Designing a minibinder against a cyanobacterial ribonuclease P protein

The target is the protein component of ribonuclease P, the enzyme that trims precursor tRNAs, from an unclassified member of the Cyanobacteriota.

Target sequence: MALPRFVRLKNRRLFKQVLQSGHALVSCPYYRLLAIKRPVSIDSAATAAPVQWGCIVSKKVSKRAPVRNRIKRQLRHVFRPYLVDSVTLNEYQALVCIARQAMADADSPPTADQLAWPLKRAVARLQDKTGPK

The site spans exposed strands, neighbouring helices and a loop. It is rich in arginine and lysine, with hydrophobic side chains among them. The binder has 75 residues, and its starting design meets the site through strands, loops and a helix.

Starting sequence: DKSIFHEEYDFDDWMPVKFYEAGGEIVVNIIYEEDGEKKTATFTMSPEEVENIEDDEVFMILALSLLDKYEEENQ

Co-folded model of the target and the binder:
Amino acid sequence: MALPRFVRLKNRRLFKQVLQSGHALVSCPYYRLLAIKRPVSIDSAATAAPVQWGCIVSKKVSKRAPVRNRIKRQLRHVFRPYLVDSVTLNEYQALVCIARQAMADADSPPTADQLAWPLKRAVARLQDKTGPK
Amino acid sequence: DKSIFHEEYDFDDWMPVKFYEAGGEIVVNIIYEEDGEKKTATFTMSPEEVENIEDDEVFMILALSLLDKYEEENQ
Repeated sequence: MALPRFVRLKNRRLFKQVLQSGHALVSCPYYRLLAIKRPVSIDSAATAAPVQWGCIVSKKVSKRAPVRNRIKRQLRHVFRPYLVDSVTLNEYQALVCIARQAMADADSPPTADQLAWPLKRAVARLQDKTGPK
Repeated sequence: DKSIFHEEYDFDDWMPVKFYEAGGEIVVNIIYEEDGEKKTATFTMSPEEVENIEDDEVFMILALSLLDKYEEENQ
């Protein structure tokens, strides 16, 4: 399923900033998710833009363009609920997902659950603010 | 193989970046969007500038830096 245009990262300077300065929110065999937080001292909550997400799939993952396009669709599907139906990633300005070779494994293709699980755990860690009871 | 195959990096679907060898140089071709219009920018680099780069992140940073410099110089 396609991502809505309002969450697609289309600003190339922001994309570059995520690559240069982002921290790894997720690192797993299938992908690495880099993230940068919103500027702290400039924006008010009333003017916050939606979180933006983009991905990179290179020829190192697959030399076949149809396979790379399938991988992009798989990643968009997995991330969509966290970008569109949730506010859990809104502390970030932008995210970049970098596909890794395991995404193209013909013998053991990843399931949607396998792709989603590392993200689900990362989000759960962000939401845990009531640790002490 | 005797030639460098195209390296292709997709920022989603809106900014394809290709690196390929032509005429003893590395050609960097970027299709991007500016003010609602698709544009194409092409640059060359020496093979020495890229020969030790393996990370997709570094290739993409190089491409984005070339484009940033080009736009600063032309606007």

All structures and binding changes here come from computational prediction, not from laboratory measurement. Each trial alters the running best and is compared with it. Changed residues always belong to the binder, and the partners they touch belong to the target.

Trial 1. The changes are p.Phe11Tyr, p.Trp14Glu and p.Ser65Thr. Phe11, on the first strand, grazes Cys55; Trp14, on the second, has no lasting partner; and Ser65, on the helix, hydrogen-bonds to Lys16. The combination is predicted to weaken binding. No reliable placement emerges for the binder, so contacts cannot tell us which change is responsible.

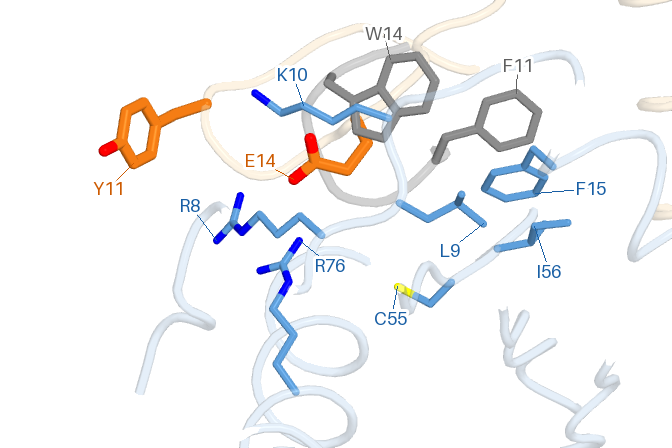
Changes p.Phe11Tyr and p.Trp14Glu, laid onto the earlier pose near target Phe15, Cys55 and Ile56, with old side chains gray, new ones orange and target residues blue. The close-ups each come from a single predicted structure, whose polar contacts are dashed; the text follows the consensus of the predictions, so the two can differ.

Trial 2. Here p.Glu7Ile replaces a first-strand residue with no regular partner, and p.Asp68Glu lengthens a helix residue that forms salt bridges with Arg13 and Lys16. Predicted binding is essentially unchanged, and the starting design stays. Ile7 finds no partner, while Glu68 keeps the bridges, as suits a change that preserves charge. Binder Glu8 and Asp10 gain backbone bonds to target Lys59 and Val57, but binder Glu34 and Glu71 lose bridges to target Arg12 and Arg13, perhaps offsetting the gain.

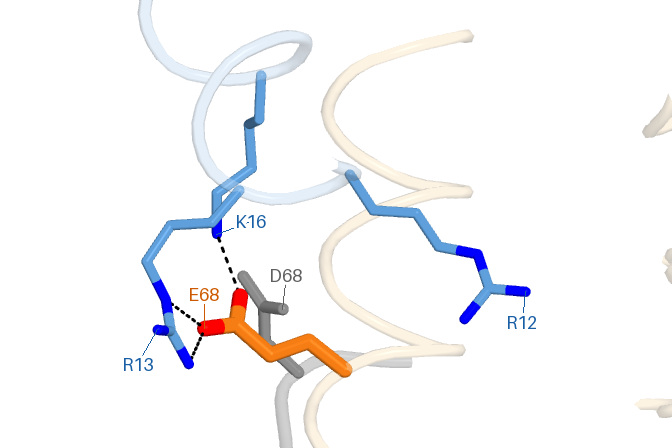
Change p.Asp68Glu with target Arg12, Arg13 and Lys16.

Trial 3. This trial pairs p.Tyr9His with p.Glu34Ala. Tyr9, on the first strand, rests against Ile56, and Glu34, on the third, forms a salt bridge with Arg12. The pair is predicted to weaken binding. His9 lies against Phe15 instead, and Ala34 touches nothing consistently. The binder's helix gains some packing, but its Asp68 and Glu71 lose their bridges to target Arg13. Reduced charge pairing may outweigh the new packing.

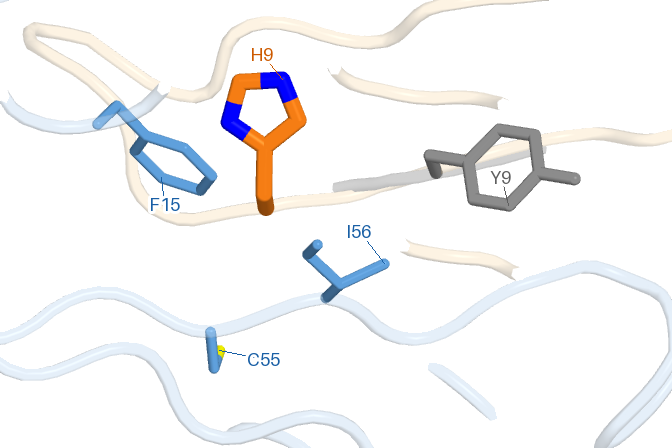
Change p.Tyr9His near target Phe15, Cys55 and Ile56, with the old binder laid onto the new pose.

Trial 4. Next come p.Glu7Trp, p.Tyr32Asp and p.Glu54Tyr. Glu7 has no lasting contact, Tyr32 on the third strand brushes Arg12, and loop residue Glu54 makes a backbone hydrogen bond to Lys60. Binding is predicted to weaken. The model cannot place this variant with confidence, which leaves the cause open.

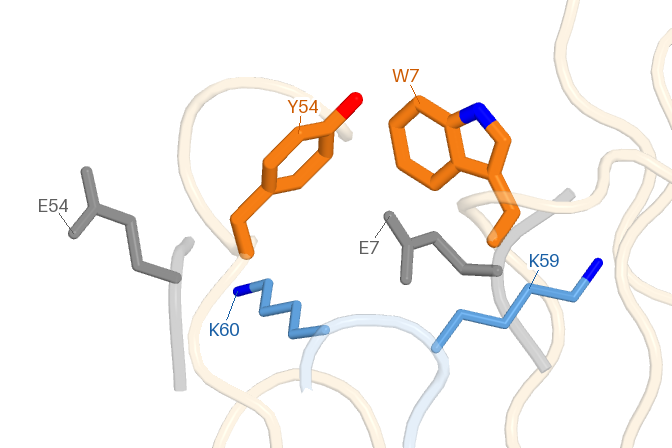
Changes p.Glu7Trp and p.Glu54Tyr with target Lys59 and Lys60.

Trial 5. The changes p.Asp12Trp and p.Asp13Glu fall in the loop after the first strand, and p.Glu71Ile falls on the helix. Asp12 forms a salt bridge with Arg8, Asp13 has no stable partner, and Glu71 bridges to Arg12 and Arg13. Together they are predicted to weaken binding. The pose is uncertain, but replacing paired acids with hydrophobic groups plausibly suits this basic surface poorly.

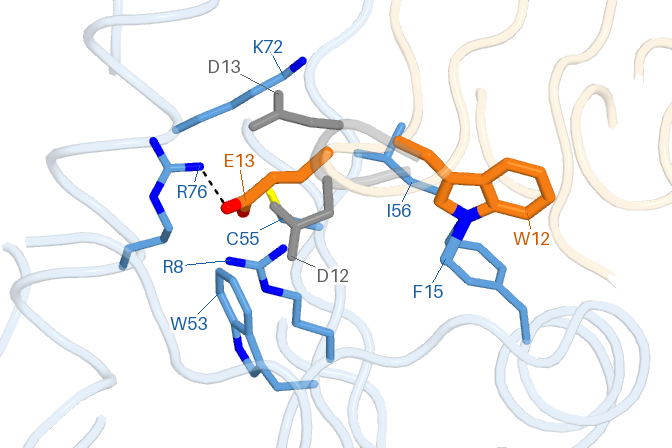
Changes p.Asp12Trp and p.Asp13Glu near target Arg8, Phe15, Cys55 and Arg76.

Trial 6. With p.Asp10Lys, a first-strand residue that skims Cys55 reverses its charge, while p.Glu71Gln neutralizes the partner of Arg12 and Arg13. The prediction is weaker binding. No dependable pose is found. Both changes make the binder less negative, which may reduce its attraction to the site.

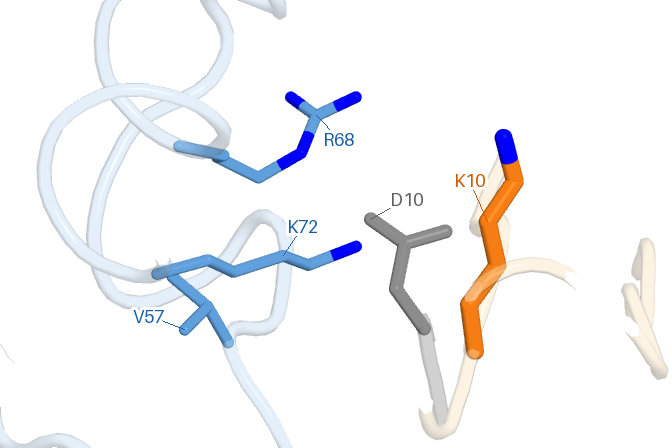
Change p.Asp10Lys with target Val57, Arg68 and Lys72.

Trial 7. The change p.Asp13Tyr puts a ring at a loop position without a lasting partner, and p.Met15Ile replaces a second-strand residue lying against Arg12. This is predicted to weaken binding greatly. The binder has no trustworthy placement. Tyrosine may crowd the loop, or branched isoleucine may fit less well than flexible methionine; the trial cannot separate these ideas.

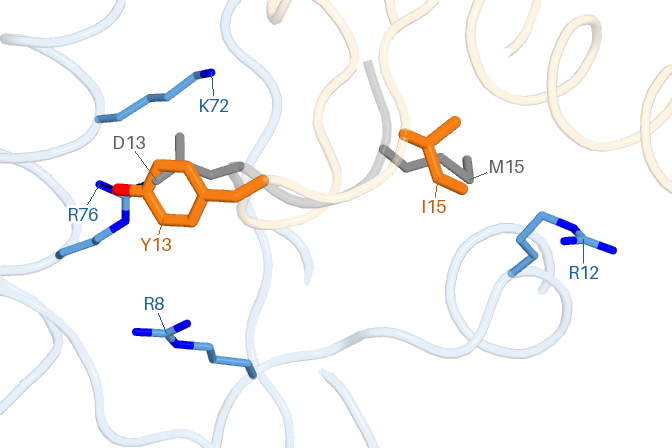
Changes p.Asp13Tyr and p.Met15Ile with target Arg8, Arg12, Lys72 and Arg76.

Trial 8. The changes p.Trp14Gly and p.Pro16Lys replace second-strand residues with no regular partners, and p.Asp68Glu again alters the partner of Arg13 and Lys16. The set is predicted to strengthen binding greatly and becomes the running best. Gly14 remains without a partner, binder Lys16 sits near the like charge of target Lys72, and Glu68 keeps its bridges while also resting on Arg13. The pose shifts: binder Glu7 pairs with target Lys60, and the backbone bonds of trial 2 reappear, while binder Glu34, Glu54 and Asp56 lose contacts. Those bonds and Glu68 brought no net gain before, so removing the tryptophan or proline may help the binder settle, though neither change is tested alone.

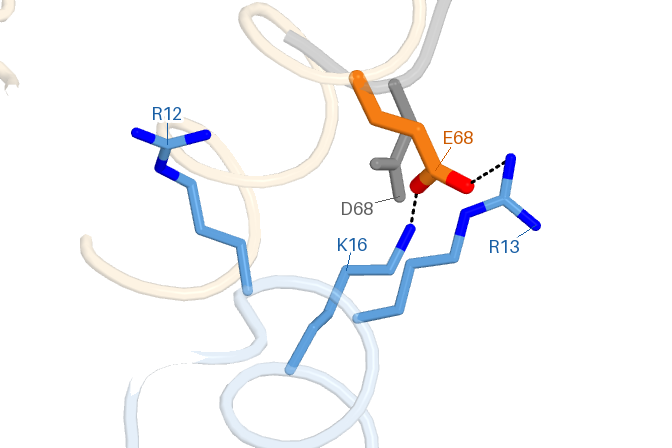
Change p.Asp68Glu beside target Arg12, Arg13 and Lys16.

Trial 9. Now p.Asp13Asn alters a loop residue that lightly touches Leu9 and Lys10, and p.Ile31Thr alters a third-strand residue with no persistent contact. Binding is predicted to strengthen greatly, and both changes join the running best. Asn13 hydrogen-bonds to the backbone of Lys10 and nestles against Lys10 and Phe15, while Thr31 has no partner. Binder Asp12 gains a hydrogen bond to the backbone of target Cys55, and binder Met15 regains target Arg12, though binder Tyr9 leaves target Ile56. An amide can donate hydrogen bonds where a carboxylate cannot, making Asn13 a plausible contributor, but an indirect effect of Thr31 remains possible.

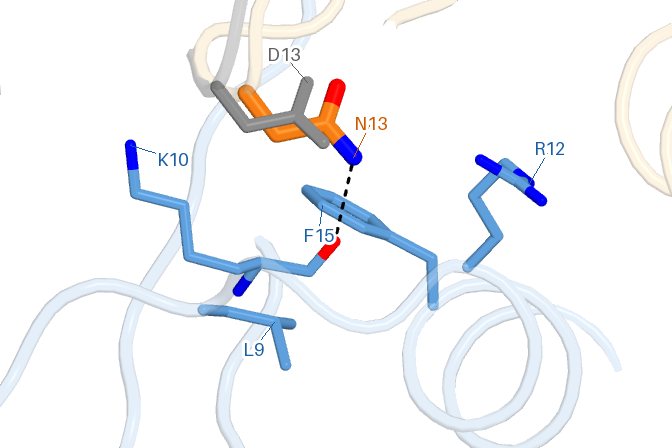
Change p.Asp13Asn with target Leu9, Lys10, Arg12 and Phe15.

Trial 10. This trial combines p.Asp12Glu with the helix changes p.Glu57Asp and p.Met60Gln. Asp12 lies against Gly54 and Cys55, bonds to the Cys55 backbone and pairs with Arg76. Glu57 bridges to Arg32 and rests on Ile98, and Met60 covers Leu19 and Ile56. The predicted result is much weaker binding. Glu12 adds a bridge to Arg8 and keeps the backbone-to-backbone bond with Cys55, but loses the additional hydrogen bond there. Asp57 loses Ile98, and Gln60 loses Leu19. Even conservative changes can apparently spoil a close fit.

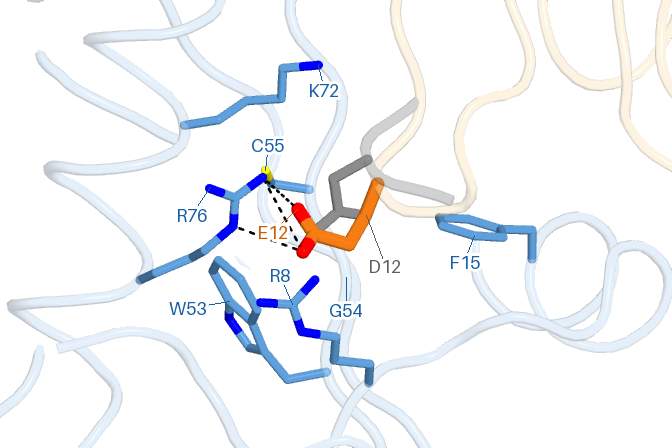
Change p.Asp12Glu near target Arg8, Gly54, Cys55 and Arg76.

Trial 11. The changes are p.Phe11Leu, p.Glu57Arg and p.Leu67Met. Phe11 now sits against Phe15 and Ile56, Glu57 meets Arg32 and Ile98, and helix residue Leu67 leans on Arg12. They are predicted to weaken binding. Leu11 and Met67 keep the same partners, while Arg57 touches Leu19 and Leu34 but brings positive charge close to Arg32. Binder Asp12 and Asn13 also lose hydrogen bonds to the target backbone. Repulsion and a loosened loop could both contribute.

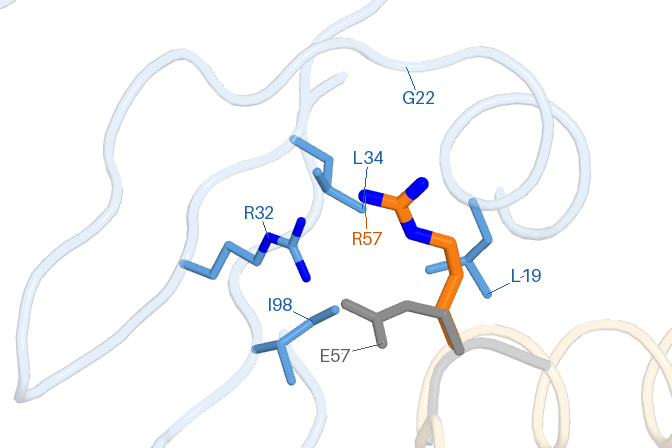
Change p.Glu57Arg with target Leu19, Arg32, Leu34 and Ile98.

Trial 12. Here p.Phe11Asp replaces the ring against Phe15 and Ile56, p.Asp12Glu lengthens the partner of Gly54, Cys55 and Arg76, and p.Leu67Arg replaces a side chain resting on Arg12. Binding is predicted to weaken sharply. No convincing pose results. An acid in a hydrophobic patch and an arginine beside another arginine are both plausible liabilities.

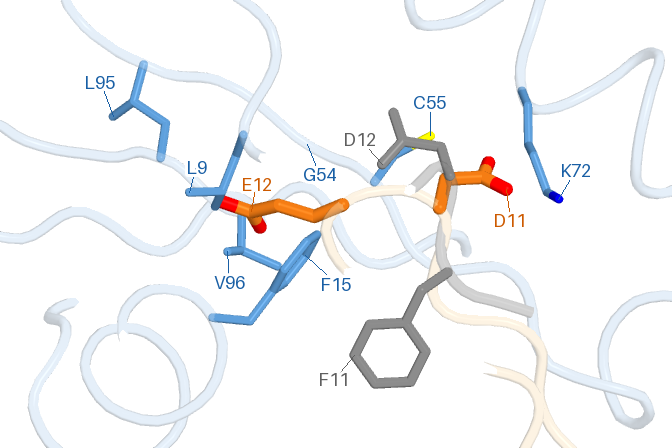
Changes p.Asp12Glu and p.Phe11Asp, laid onto the earlier pose near target Phe15, Gly54 and Cys55.

Trial 13. The change p.Lys2Leu alters a loop residue with no regular partner, and p.Glu7Ile replaces an acid now paired with Lys60. Predicted binding holds about level, and the running best stays. Neither new residue makes a lasting contact, while binder Ser65 regains its hydrogen bond to target Lys16. The bridge from position 7 seems dispensable, perhaps because an exposed ion pair gains little over contact with water.

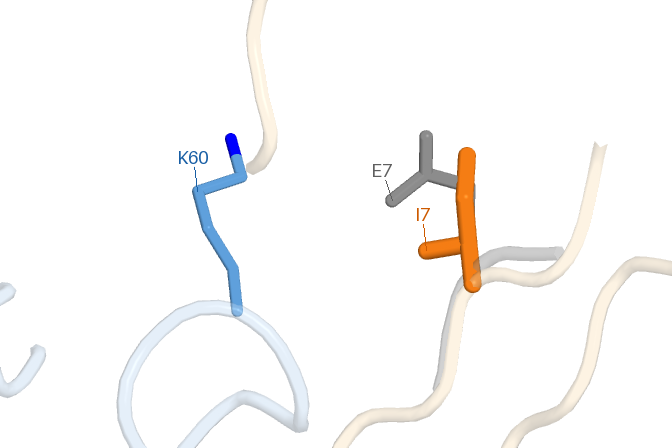
Change p.Glu7Ile with target Lys60.

Trial 14. Both p.Glu8Tyr and p.Tyr9Trp lie on the first strand. Glu8 rests on Lys59, bonds with it backbone to backbone and bridges to Arg68; Tyr9 lies against Ser58. The pair is predicted to weaken binding. Tyr8 keeps the Lys59 contacts but loses the bridge, and Trp9 adds contact with Ile56. Binder Asp10 trades packing on target Arg68 for contacts with target Lys72. Extra aromatic surface may not repay the weaker hold on that arginine.

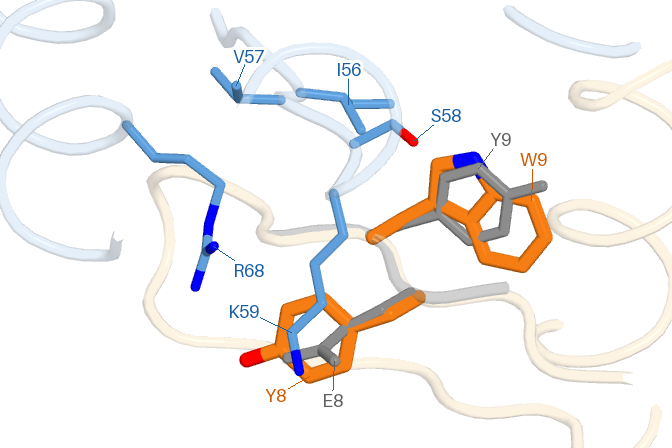
Changes p.Glu8Tyr and p.Tyr9Trp with target Ile56, Ser58, Lys59 and Arg68.

Trial 15. The changes p.Asp56Ala and p.Glu71Gln remove acids at opposite ends of the helix, where Asp56 pairs with Lys60 and Glu71 with Arg12. Weaker binding is predicted. Ala56 has no partner, and Gln71 keeps only a hydrogen bond to Arg12. That target arginine also gains a backbone bond with binder Glu33 but loses binder Tyr32. Lost charge pairing is the likely cost.

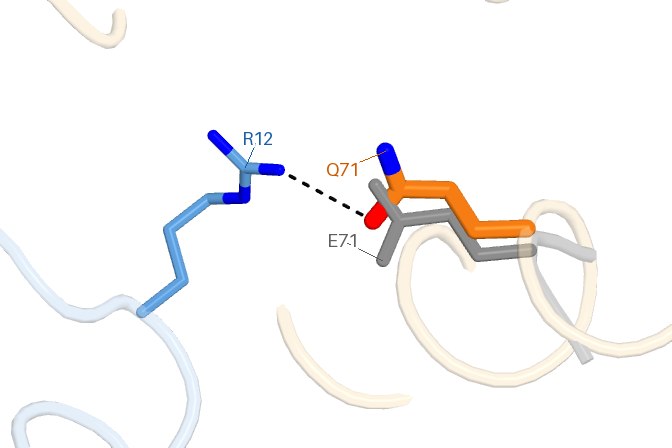
Change p.Glu71Gln with target Arg12.

Trial 16. Aromatic rings enter through p.Glu7Trp, p.Ile61Phe and p.Glu68Trp. Glu7 pairs with Lys60, helix residue Ile61 fits against Leu19 and Gln20, and Glu68 bridges to Arg13 and Lys16. The trio is predicted to weaken binding substantially. Trp7 finds no partner, Phe61 trades Leu19 for Lys16, and Trp68 merely rests on Arg13. Since position 7 tolerates losing its bridge, the helix changes are the likelier cause.

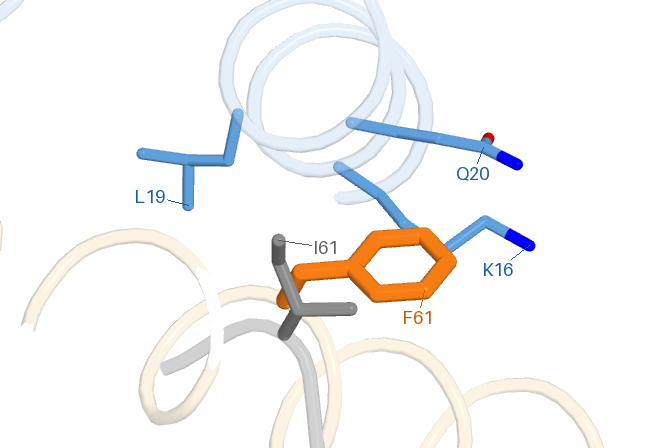
Change p.Ile61Phe with target Lys16, Leu19 and Gln20.

Trial 17. On the first strand, p.Glu7Gly removes the partner of Lys60, and p.Phe11Met replaces the ring against Phe15 and Ile56. Binding is predicted to weaken greatly. Gly7 makes no lasting contact, and Met11 keeps only Phe15. Binder Asp12 and Asn13 lose hydrogen bonds to the target backbone, as they do alongside Leu11 in trial 11. The ring may therefore position the loop, though glycine could also destabilize the strand.

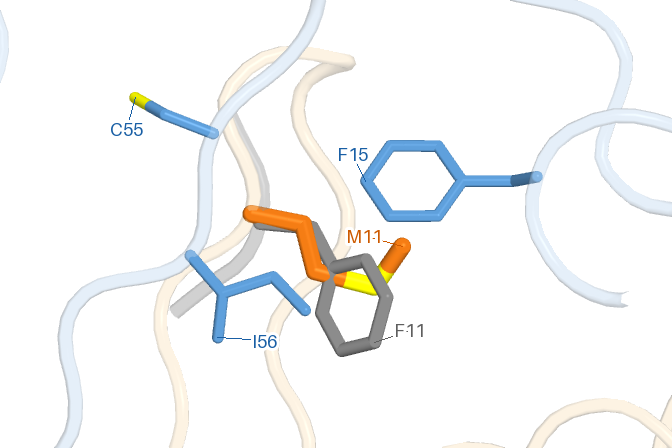
Change p.Phe11Met with target Phe15, Cys55 and Ile56.

Trial 18. The change p.Asp12Glu, at the partner of Gly54, Cys55 and Arg76, comes with p.Asp56Asn, at the partner of Lys60. The prediction is a large weakening of binding. Glu12 again gains Arg8 but loses the additional hydrogen bond to the Cys55 backbone, and Asn56 reduces its salt bridge to a hydrogen bond. Every variant carrying Glu12 fares much worse in prediction, suggesting that side-chain length matters here, although the change never appears alone.

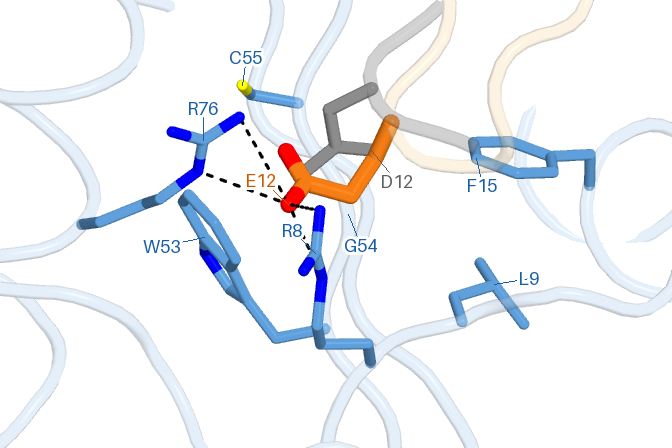
Change p.Asp12Glu beside target Arg8, Gly54, Cys55 and Arg76.

The best design overall comes from trial 9 and carries p.Asp13Asn, p.Trp14Gly, p.Pro16Lys, p.Ile31Thr and p.Asp68Glu. Its interface is modelled with confidence, and it is predicted to bind much more strongly than the starting design.

Final sequence: DKSIFHEEYDFDNGMKVKFYEAGGEIVVNITYEEDGEKKTATFTMSPEEVENIEDDEVFMILALSLLEKYEEENQ

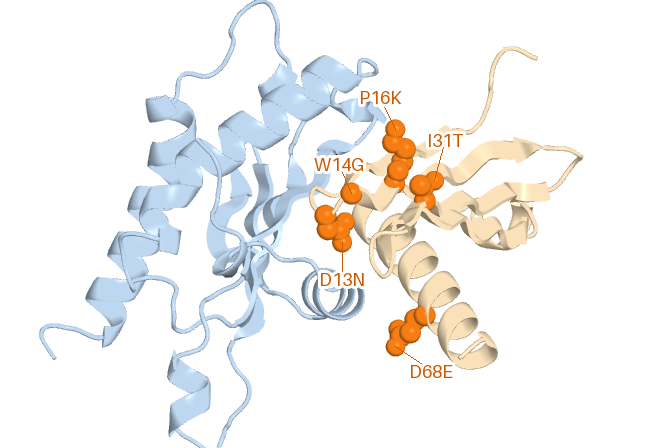
The final complex, with the target pale blue, the binder pale orange and side chains that differ from the start shown as orange spheres.

For this target, the predictions favor a binder strand that pairs with the backbone of target Cys55, Val57 and Lys59, with acids at binder positions 8 and 10 facing target Arg68. They favor phenylalanine at binder position 11 against target Phe15 and Ile56, followed by a short acid at 12 and a small amide at 13 that bond to the target backbone. The best design also has glycine at 14 and lysine at 16, which may act indirectly.

On the binder's helix, the predictions favor hydrophobic side chains at 60, 61, 64 and 67, covering target Phe15, Leu19, Ile56 and the stem of Arg12. Around them belong acids: binder position 56 for target Lys60, 57 for Arg32, 68 for Arg13 and Lys16, and 71 for Arg12. The predictions disfavor neutralizing or reversing these charges, replacing the ring at 11, lengthening the acid at 12, and crowding the loop or helix with large aromatic groups. Because every trial combines changes, each single-position preference remains an inference.